# Side-chain swaps in a nanobody against a bacterial acyl-CoA thioesterase

Target, a bacterial acyl-CoA thioesterase: MRFFSRKLIKPEDLNAHGTLFGGSVLAWIDEEAAIYVICQLGKSNIATKFMSEIDFVSSAKLGDIIEIGMETVHFGTTSITVKCEVRHKFTKQSIIRIDKIVFVHLDENGRPTPHGVSEPANE

Starting nanobody, numbered sequentially along the chain: EVQLVESGGGLVQPGRSLTLSCAASGSTSGSYWEGWYRQAPGKQRELVAAINGGSTWYADSVKGRFTISRDNAKNSIYLQMNSLRPEDTALYYCARMYDDDPARRYWGQGTQVTVSS

Folding the sequences together gives this model.
Amino acid sequence: MRFFSRKLIKPEDLNAHGTLFGGSVLAWIDEEAAIYVICQLGKSNIATKFMSEIDFVSSAKLGDIIEIGMETVHFGTTSITVKCEVRHKFTKQSIIRIDKIVFVHLDENGRPTPHGVSEPANE
Amino acid sequence: EVQLVESGGGLVQPGRSLTLSCAASGSTSGSYWEGWYRQAPGKQRELVAAINGGSTWYADSVKGRFTISRDNAKNSIYLQMNSLRPEDTALYYCARMYDDDPARRYWGQGTQVTVSS
């Protein structure tokens, strides 16, 4: 698992109870996963197809620093499956885990098409 | 169970053409891509061309030179390779690839294509 982005938790990131708003973190996860997949495939025409169960293991508060990690689970022919963990940067305590986020590579007509990749890139 | 049998490989001079054939047997149910991988010595196996229904895909290195086609009646796919280059020298594998699982890829035994003077 590689951790690519870090977020300092700001007041606008919190729910009414003063903890990290799940909707905000899901948006960050989708963006980071998309960037990760674009880098792995070398293709920008991708779409999120499926996201598995989201395991909210713990929370974060104002001023916490979190990090978002991605790892490739496998390459399909037209798709790629990644997994995600969000954790506290310094304690490594898990906040969110998602076992599968599936992206599909699309042609110019919006149809699934092969991406030609079978091994992870180092980027 | 799916079985794939390739034919048509050989030794050719640069600039010449060659046609590979792959006959498939077994189930035709489900959604899958069919196509050709190649592997040169010391290199990773790469997808060269693929077809699913009316949709085709080509690696950038072969675009405009290679054409994949399918004959549904014969349950066969073909790779027309034009303007062959020494870099195209490889063992070519026919494959059937179900979309979401690398373990559900079926392979032929491979046919050698050698492009040299």
């Amino acid at each position: 698992m590689r951790f690519f982005s870090r977020k300092l938790i700001k007041p606008e990131d919190l729910n009414a109870h003063g903890t990290l708003f799940g909707g905000s973190v899901l948006a960050w996860i989708d963006e980071e996963a998309a960037i990760y997949v674009i880098c792995q495939l070398g293709k920008s025409n991708i779409a999120t197809k499926f996201m598995s169960e989201i395991d909210f293991v713990s929370s974060a508060k104002l001023g916490d620093i979190i990090e978002i990690g991605m790892e490739t689970v496998h390459f399909g022919t037209t798709s790629i499956t990644v997994k995600c963990e969000v954790r506290h940067k310094f304690t490594k305590q898990s906040i969110i885990r998602i076992d599968k986020i599936v992206f599909v590579h699309l042609d110019e007509n919006g149809r699934p098409t092969p991406h030609g990749v079978s091994e992870p890139a180092n980027e | 169970e799916v079985q794939l049998v390739e034919s048509g490989g050989g030794l050719v001079q640069p600039g010449r053409s060659l046609t590979l054939s792959c006959a498939a047997s077994g189930s035709t149910s489900g959604s899958y891509w069919e196509g050709w991988y190649r592997q040169a010595p010391g290199k990773q196996r790469e997808l060269v061309a693929a077809i699913n229904g009316g949709s085709t895909w080509y690696a950038d290195s072969v675009k405009g030179r290679f054409t994949i086609s399918r004959d549904n009646a014969k349950n066969s796919i073909y790779l027309q390779m034009n303007s062959l280059r020494p870099e195209d020298t490889a063992l070519y594998y026919c494959a059937r690839m179900y979309d979401d699982d690398p373990a559900r890829r079926y392979w032929g035994q491979g046919t050698q294509v050698t492009v040299s003077s």

Every structure and outcome here is a prediction, and none rests on a binding measurement.

## Round 1: W57V

The binder's W57, in CDR2, lies against target P114 and G116 and hydrogen-bonds to the P114 backbone. What does valine do in its place?

Result: Computed binding goes down, and the starting design remains the template. No reliable pose emerges, perhaps because valine cannot cover this loop as a broad indole ring does.

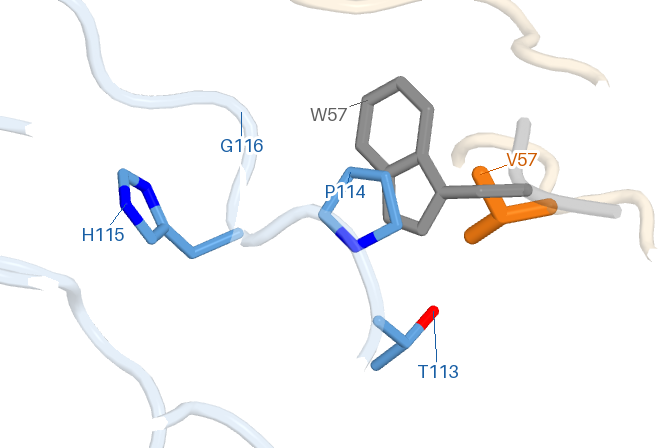
W57V, with the old side chain gray, the new one orange and target T113, P114, H115 and G116 blue. These views use one predicted model apiece and draw its polar contacts as dashes; the text follows the consensus of the predictions, so the two can differ.

## Round 2: Y98D

Y98, in the binder's CDR3, has no consistent contact with the target. Does swapping it for aspartate matter?

Result: The variant underperforms in silico and cannot be placed with confidence. Contacts do not explain this, though the tyrosine might support the shape of CDR3.

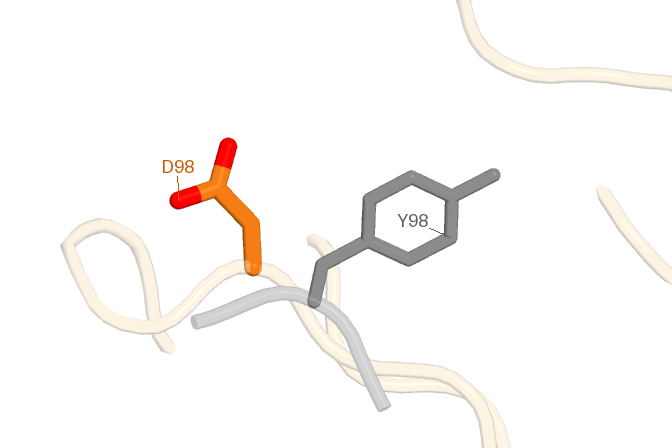
Y98D, with no target residue near enough to draw.

## Round 3: M97E

The binder's M97, also in CDR3, rests against target T77. How does glutamate fare there?

Result: The design is predicted to bind more tightly and becomes the template. In a shifted pose, E97 touches target G76 and T77 and hydrogen-bonds to the backbone of T77 and T78 and the T78 hydroxyl. Binder W33 and Y37 gain hydrogen bonds, while Q44 and W57 lose theirs. The carboxylate probably suits this loop because it accepts bonds from both backbone amides and hydroxyls.

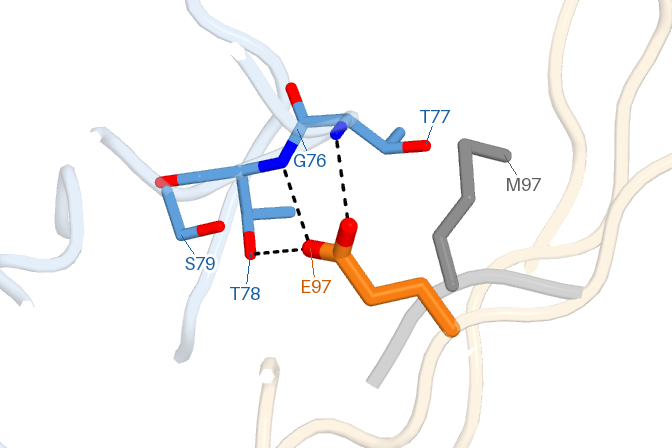
M97E beside target G76 to S79, with the old binder laid onto the new pose.

## Round 4: W33Y

In CDR1, binder W33 contacts target T77, T78, T113 and P114 and hydrogen-bonds to the P112 backbone. What follows from swapping it for tyrosine?

Result: This variant is expected to be a far weaker binder, and it has no dependable pose. Tryptophan bridges two target loops, and tyrosine likely cannot reproduce both its breadth and the position of its ring NH.

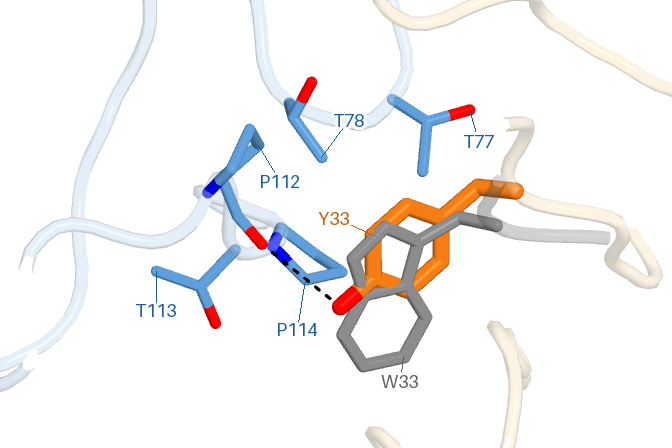
W33Y with target T77, T78 and P112 to P114.

## Round 5: N52D

The binder's N52, in CDR2, makes no lasting target contact. What happens when its amide becomes a carboxylate?

Result: Computed binding drops steeply, leaving no trustworthy pose. The contacts offer no explanation. Since the shape hardly changes, the added charge or the lost hydrogen-bond donor may be responsible.

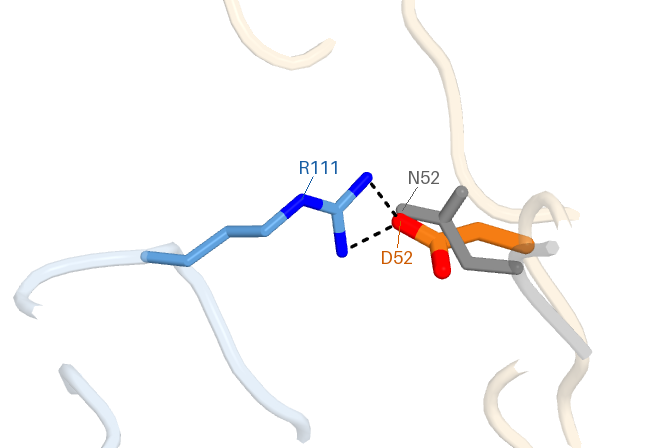
N52D near target R111.

## Round 6: A103G

A103, in the binder's CDR3, has no regular partner on the target. What does removing its methyl group do?

Result: The glycine variant outperforms the template in silico and replaces it. The G103 backbone hydrogen-bonds to target H74 and S79, and binder R105 gains contacts with target F75 and G76, although binder Y37 loses its bond to the target T77 backbone. Added flexibility may let the CDR3 main chain reach its new partners.

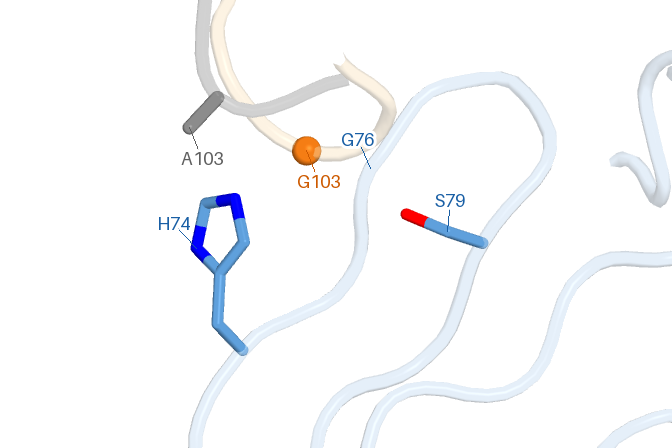
A103G with target H74, G76 and S79, the old binder overlaid on the new pose.

## Round 7: P102A

Next door in CDR3, binder P102 sits against target K49 and V104. How does alanine compare?

Result: The design is predicted to bind much more weakly. A102 only grazes target H74, binder E97 loses its bonds to target T78, and binder D99 leaves target P112. Proline probably both supplies a nonpolar surface and holds CDR3 in shape.

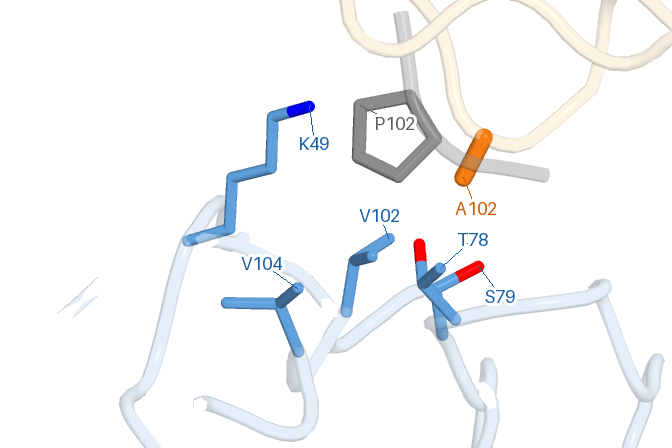
P102A with target K49, T78, S79, V102 and V104.

## Round 8: G103E

Binder G103 bonds through its backbone to target H74 and S79. What is the effect of glutamate here?

Result: Computed binding is about the same, so the template keeps glycine. E103 forms a salt bridge with target K100, which may offset the lost backbone bonds.

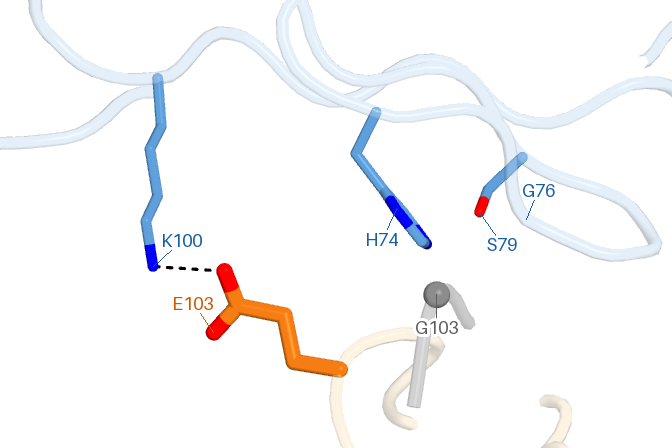
G103E with target H74, G76, S79 and K100.

## Round 9: E97R

Binder E97 touches target T77 and hydrogen-bonds to the backbones and hydroxyls of T77 and T78. How does the design respond to arginine?

Result: It underperforms badly in silico, with no convincing pose. Arginine is longer, positive and a hydrogen-bond donor, so it presumably cannot pair with the amides that glutamate engages.

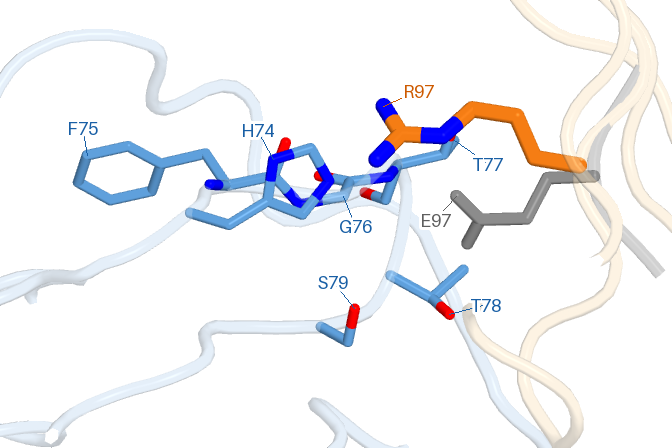
E97R beside target H74 to S79, with the variant laid onto the earlier pose.

## Round 10: E97T

What if threonine, short and polar, replaces the same binder glutamate at target T77 and T78?

Result: A much weaker binder is expected. The pose shifts, T97 touches only target G76, and binder W33 loses its hold on target P112 and T113. Polarity alone seems insufficient without glutamate's reach and charge.

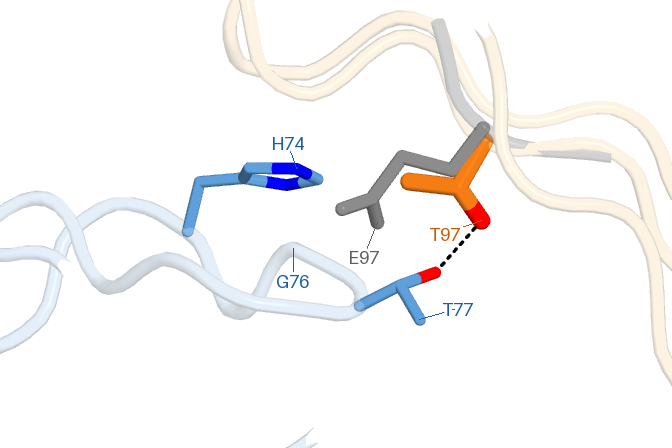
E97T with target H74, G76 and T77, the old binder overlaid on the new pose.

## Round 11: W57M

In the template, binder W57 covers target P114 and G116, now without a hydrogen bond. How does methionine do in this role?

Result: Computed binding falls sharply, and the binder's placement becomes uncertain. Together with valine, this suggests that the site favors a large, flat ring over other hydrophobic shapes.

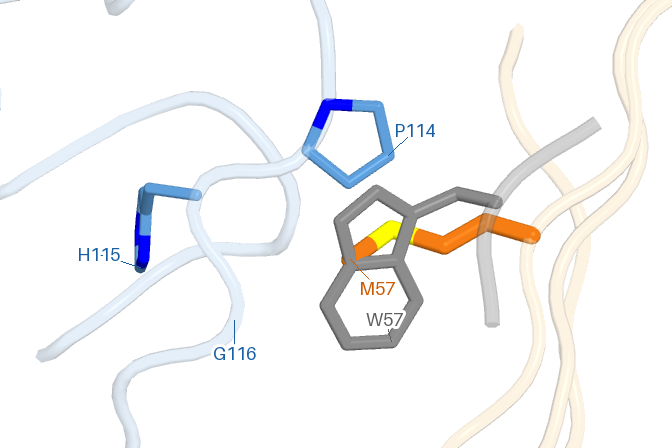
W57M with target P114, H115 and G116.

## Round 12: R105Y

R105, in the binder's CDR3, hydrogen-bonds to the backbone of target F75 and touches G76. What does tyrosine change?

Result: The variant is predicted to bind more weakly. Y105 lies against target H74 and G76 and bonds to S79 and the backbone of G76 and T77. However, binder G103 loses its bond to target H74, and binder L47 and E97 lose some packing. These losses may outweigh the new bonds, but the contacts alone do not settle it.

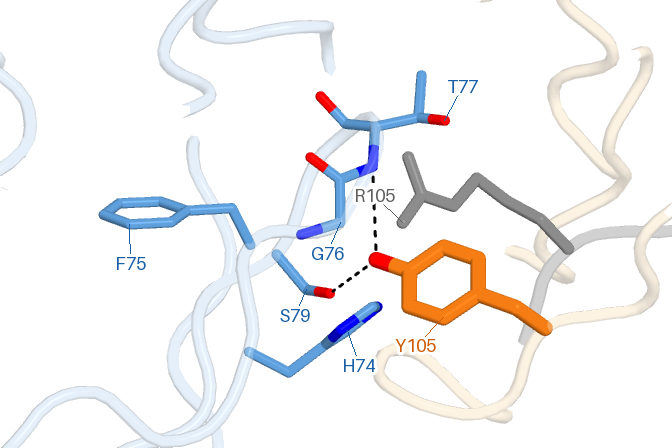
R105Y with target H74 to T77 and S79.

## Round 13: W33I

Binder W33 now rests on target T78, T113 and P114 and bonds to the P112 backbone. How does isoleucine perform?

Result: It underperforms by a wide margin in silico and yields no reliable pose. Isoleucine is hydrophobic, but the missing ring surface and NH donor probably matter more.

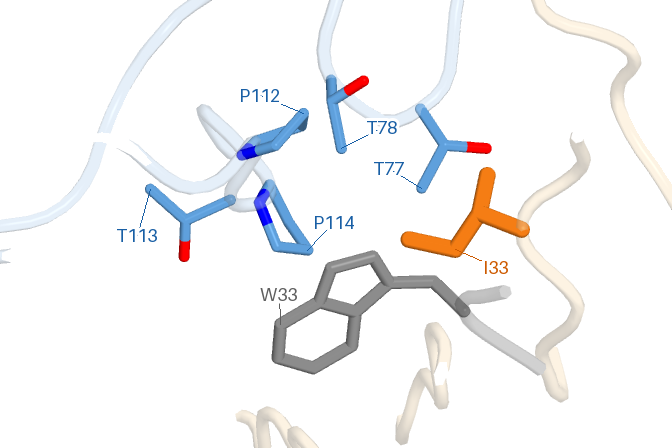
W33I with target T77, T78 and P112 to P114.

## Round 14: G103L

What happens when leucine replaces binder G103, whose backbone bonds to target H74 and S79?

Result: Predicted binding is essentially unchanged, and glycine stays. L103 nestles against target F50 and V102. As with glutamate, side-chain contacts appear to compensate for the backbone bonds, so this position need not be small.

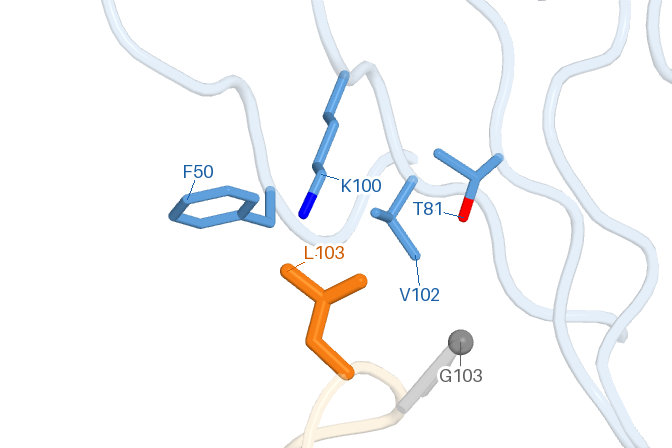
G103L with target F50, T81, K100 and V102, the old binder overlaid on the new pose.

## Round 15: R105D

Binder R105 still meets target G76 and the F75 backbone. What does a short, acidic side chain do there?

Result: Computed binding goes up, and R105D joins the template. D105 touches and hydrogen-bonds to target H74. Binder E97 gains a bond to target S79, and binder Y37 regains the target T77 backbone, while some packing is lost. Those two bonds also appear with tyrosine, so the pairing of aspartate with histidine is the likelier source of the gain.

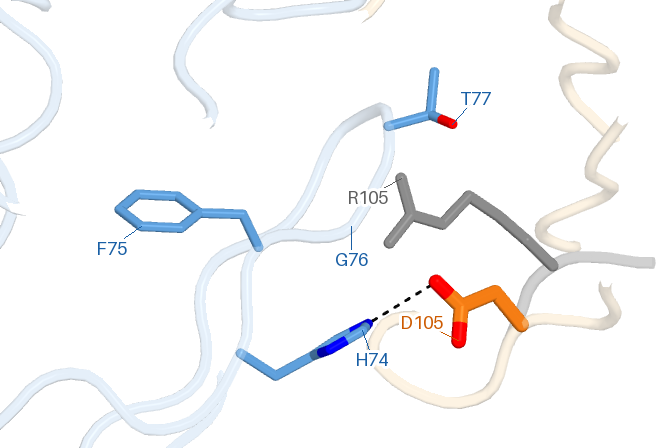
R105D with target H74, F75, G76 and T77.

## Round 16: E97M

Binder E97 now touches target G76 and bonds to the T77 and T78 backbone and the T78 and S79 hydroxyls. How does the original methionine fare in this setting?

Result: The reversion is expected to be a weaker binder. M97 keeps only the contact with target G76, the pose moves, and binder W33 and Y37 lose bonds to the target backbone. Glutamate's hydrogen bonds apparently still help position the whole interface.

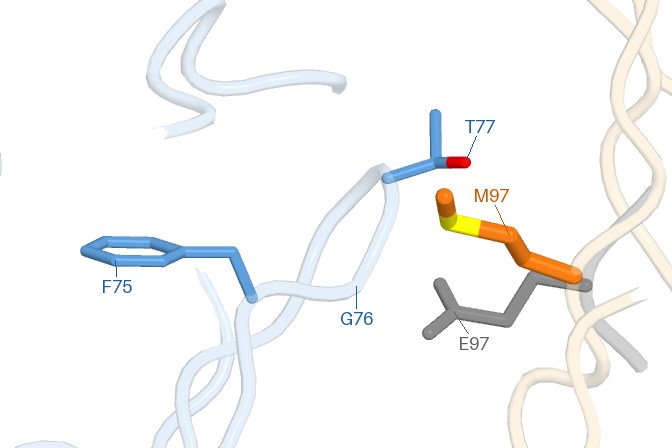
E97M with target F75, G76 and T77, the old binder overlaid on the new pose.

## Round 17: E97H

Histidine can donate and accept hydrogen bonds. What happens when it takes the place of binder E97 along target G76 to S79?

Result: The design is predicted to bind far more weakly. H97 touches target G76 and bonds to the T77 backbone and hydroxyl, but misses T78 and S79. The pose shifts, and binder W33 parts from target P112 and T113. An imidazole probably cannot gather the loop's donors as a carboxylate can.

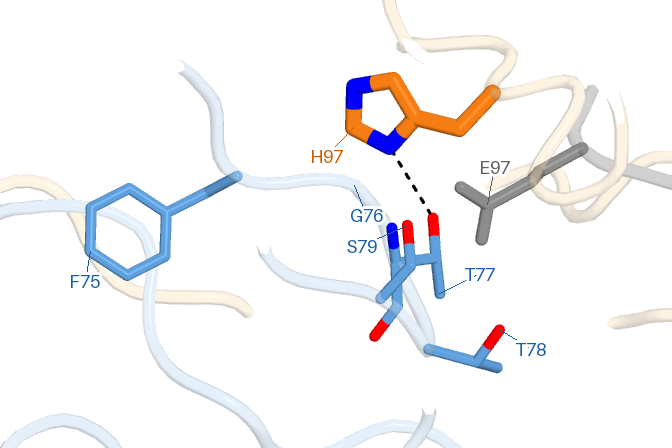
E97H beside target F75 to S79.

## Round 18: W33I

With D105 in the template, binder W33 still contacts target T78, T113, P114 and the P112 backbone. What does isoleucine do now?

Result: Computed binding goes down, though less steeply than in round 13. I33 lies against target T77, T78 and P114 but lacks the T113 contact and the P112 bond, which likely accounts for the decline.

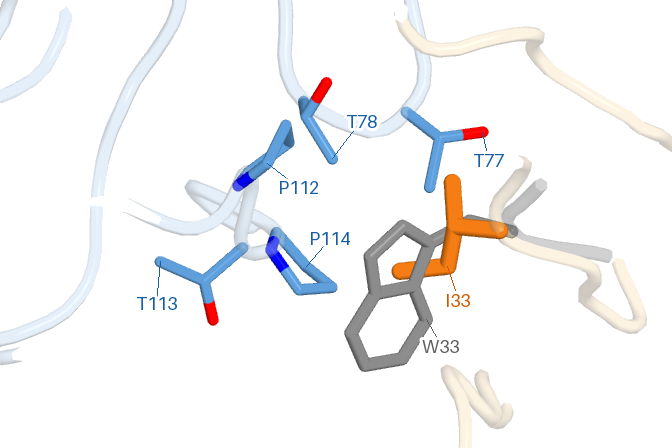
W33I among target T77, T78, P112, T113 and P114.

## The final design: M97E/A103G/R105D

The best design is the template from round 15: EVQLVESGGGLVQPGRSLTLSCAASGSTSGSYWEGWYRQAPGKQRELVAAINGGSTWYADSVKGRFTISRDNAKNSIYLQMNSLRPEDTALYYCAREYDDDPGRDYWGQGTQVTVSS

It is expected to be a far stronger binder than the starting nanobody, although confidence in its predicted interface is only moderate.

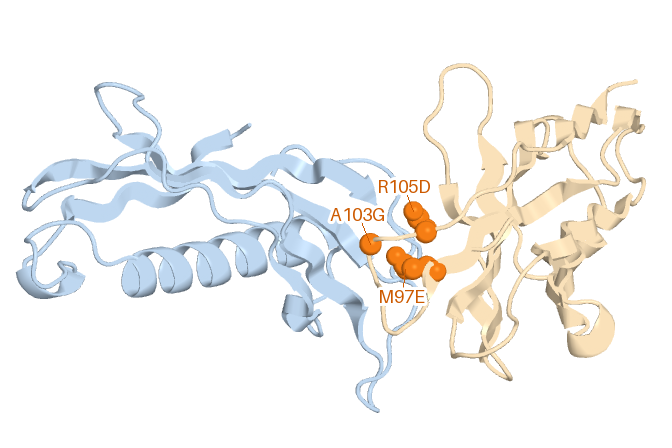
The final complex, with the target pale blue, the binder pale orange and the side chains that differ from the start as orange spheres.

## What this target wants from a binder

The predictions favor glutamate at binder position 97, accepting hydrogen bonds from target T77 to S79, with framework Y37 of the binder also bonding to target T77. They favor tryptophan at binder positions 33 and 57, the first bridging target T78 and P112 to P114, the second covering target P114 and G116. In CDR3 they prefer proline at 102, against target K49 and V102, and aspartate at 105, paired with target H74. Binder position 103 is more permissive: glycine does better than alanine, and glutamate and leucine roughly match glycine.

Within the binder, the predictions argue against smaller replacements for either tryptophan, against methionine, arginine, threonine or histidine at 97, and against alanine at 102 or tyrosine at 105. They also disfavor aspartate at binder N52 and Y98, even though neither residue consistently touches the target.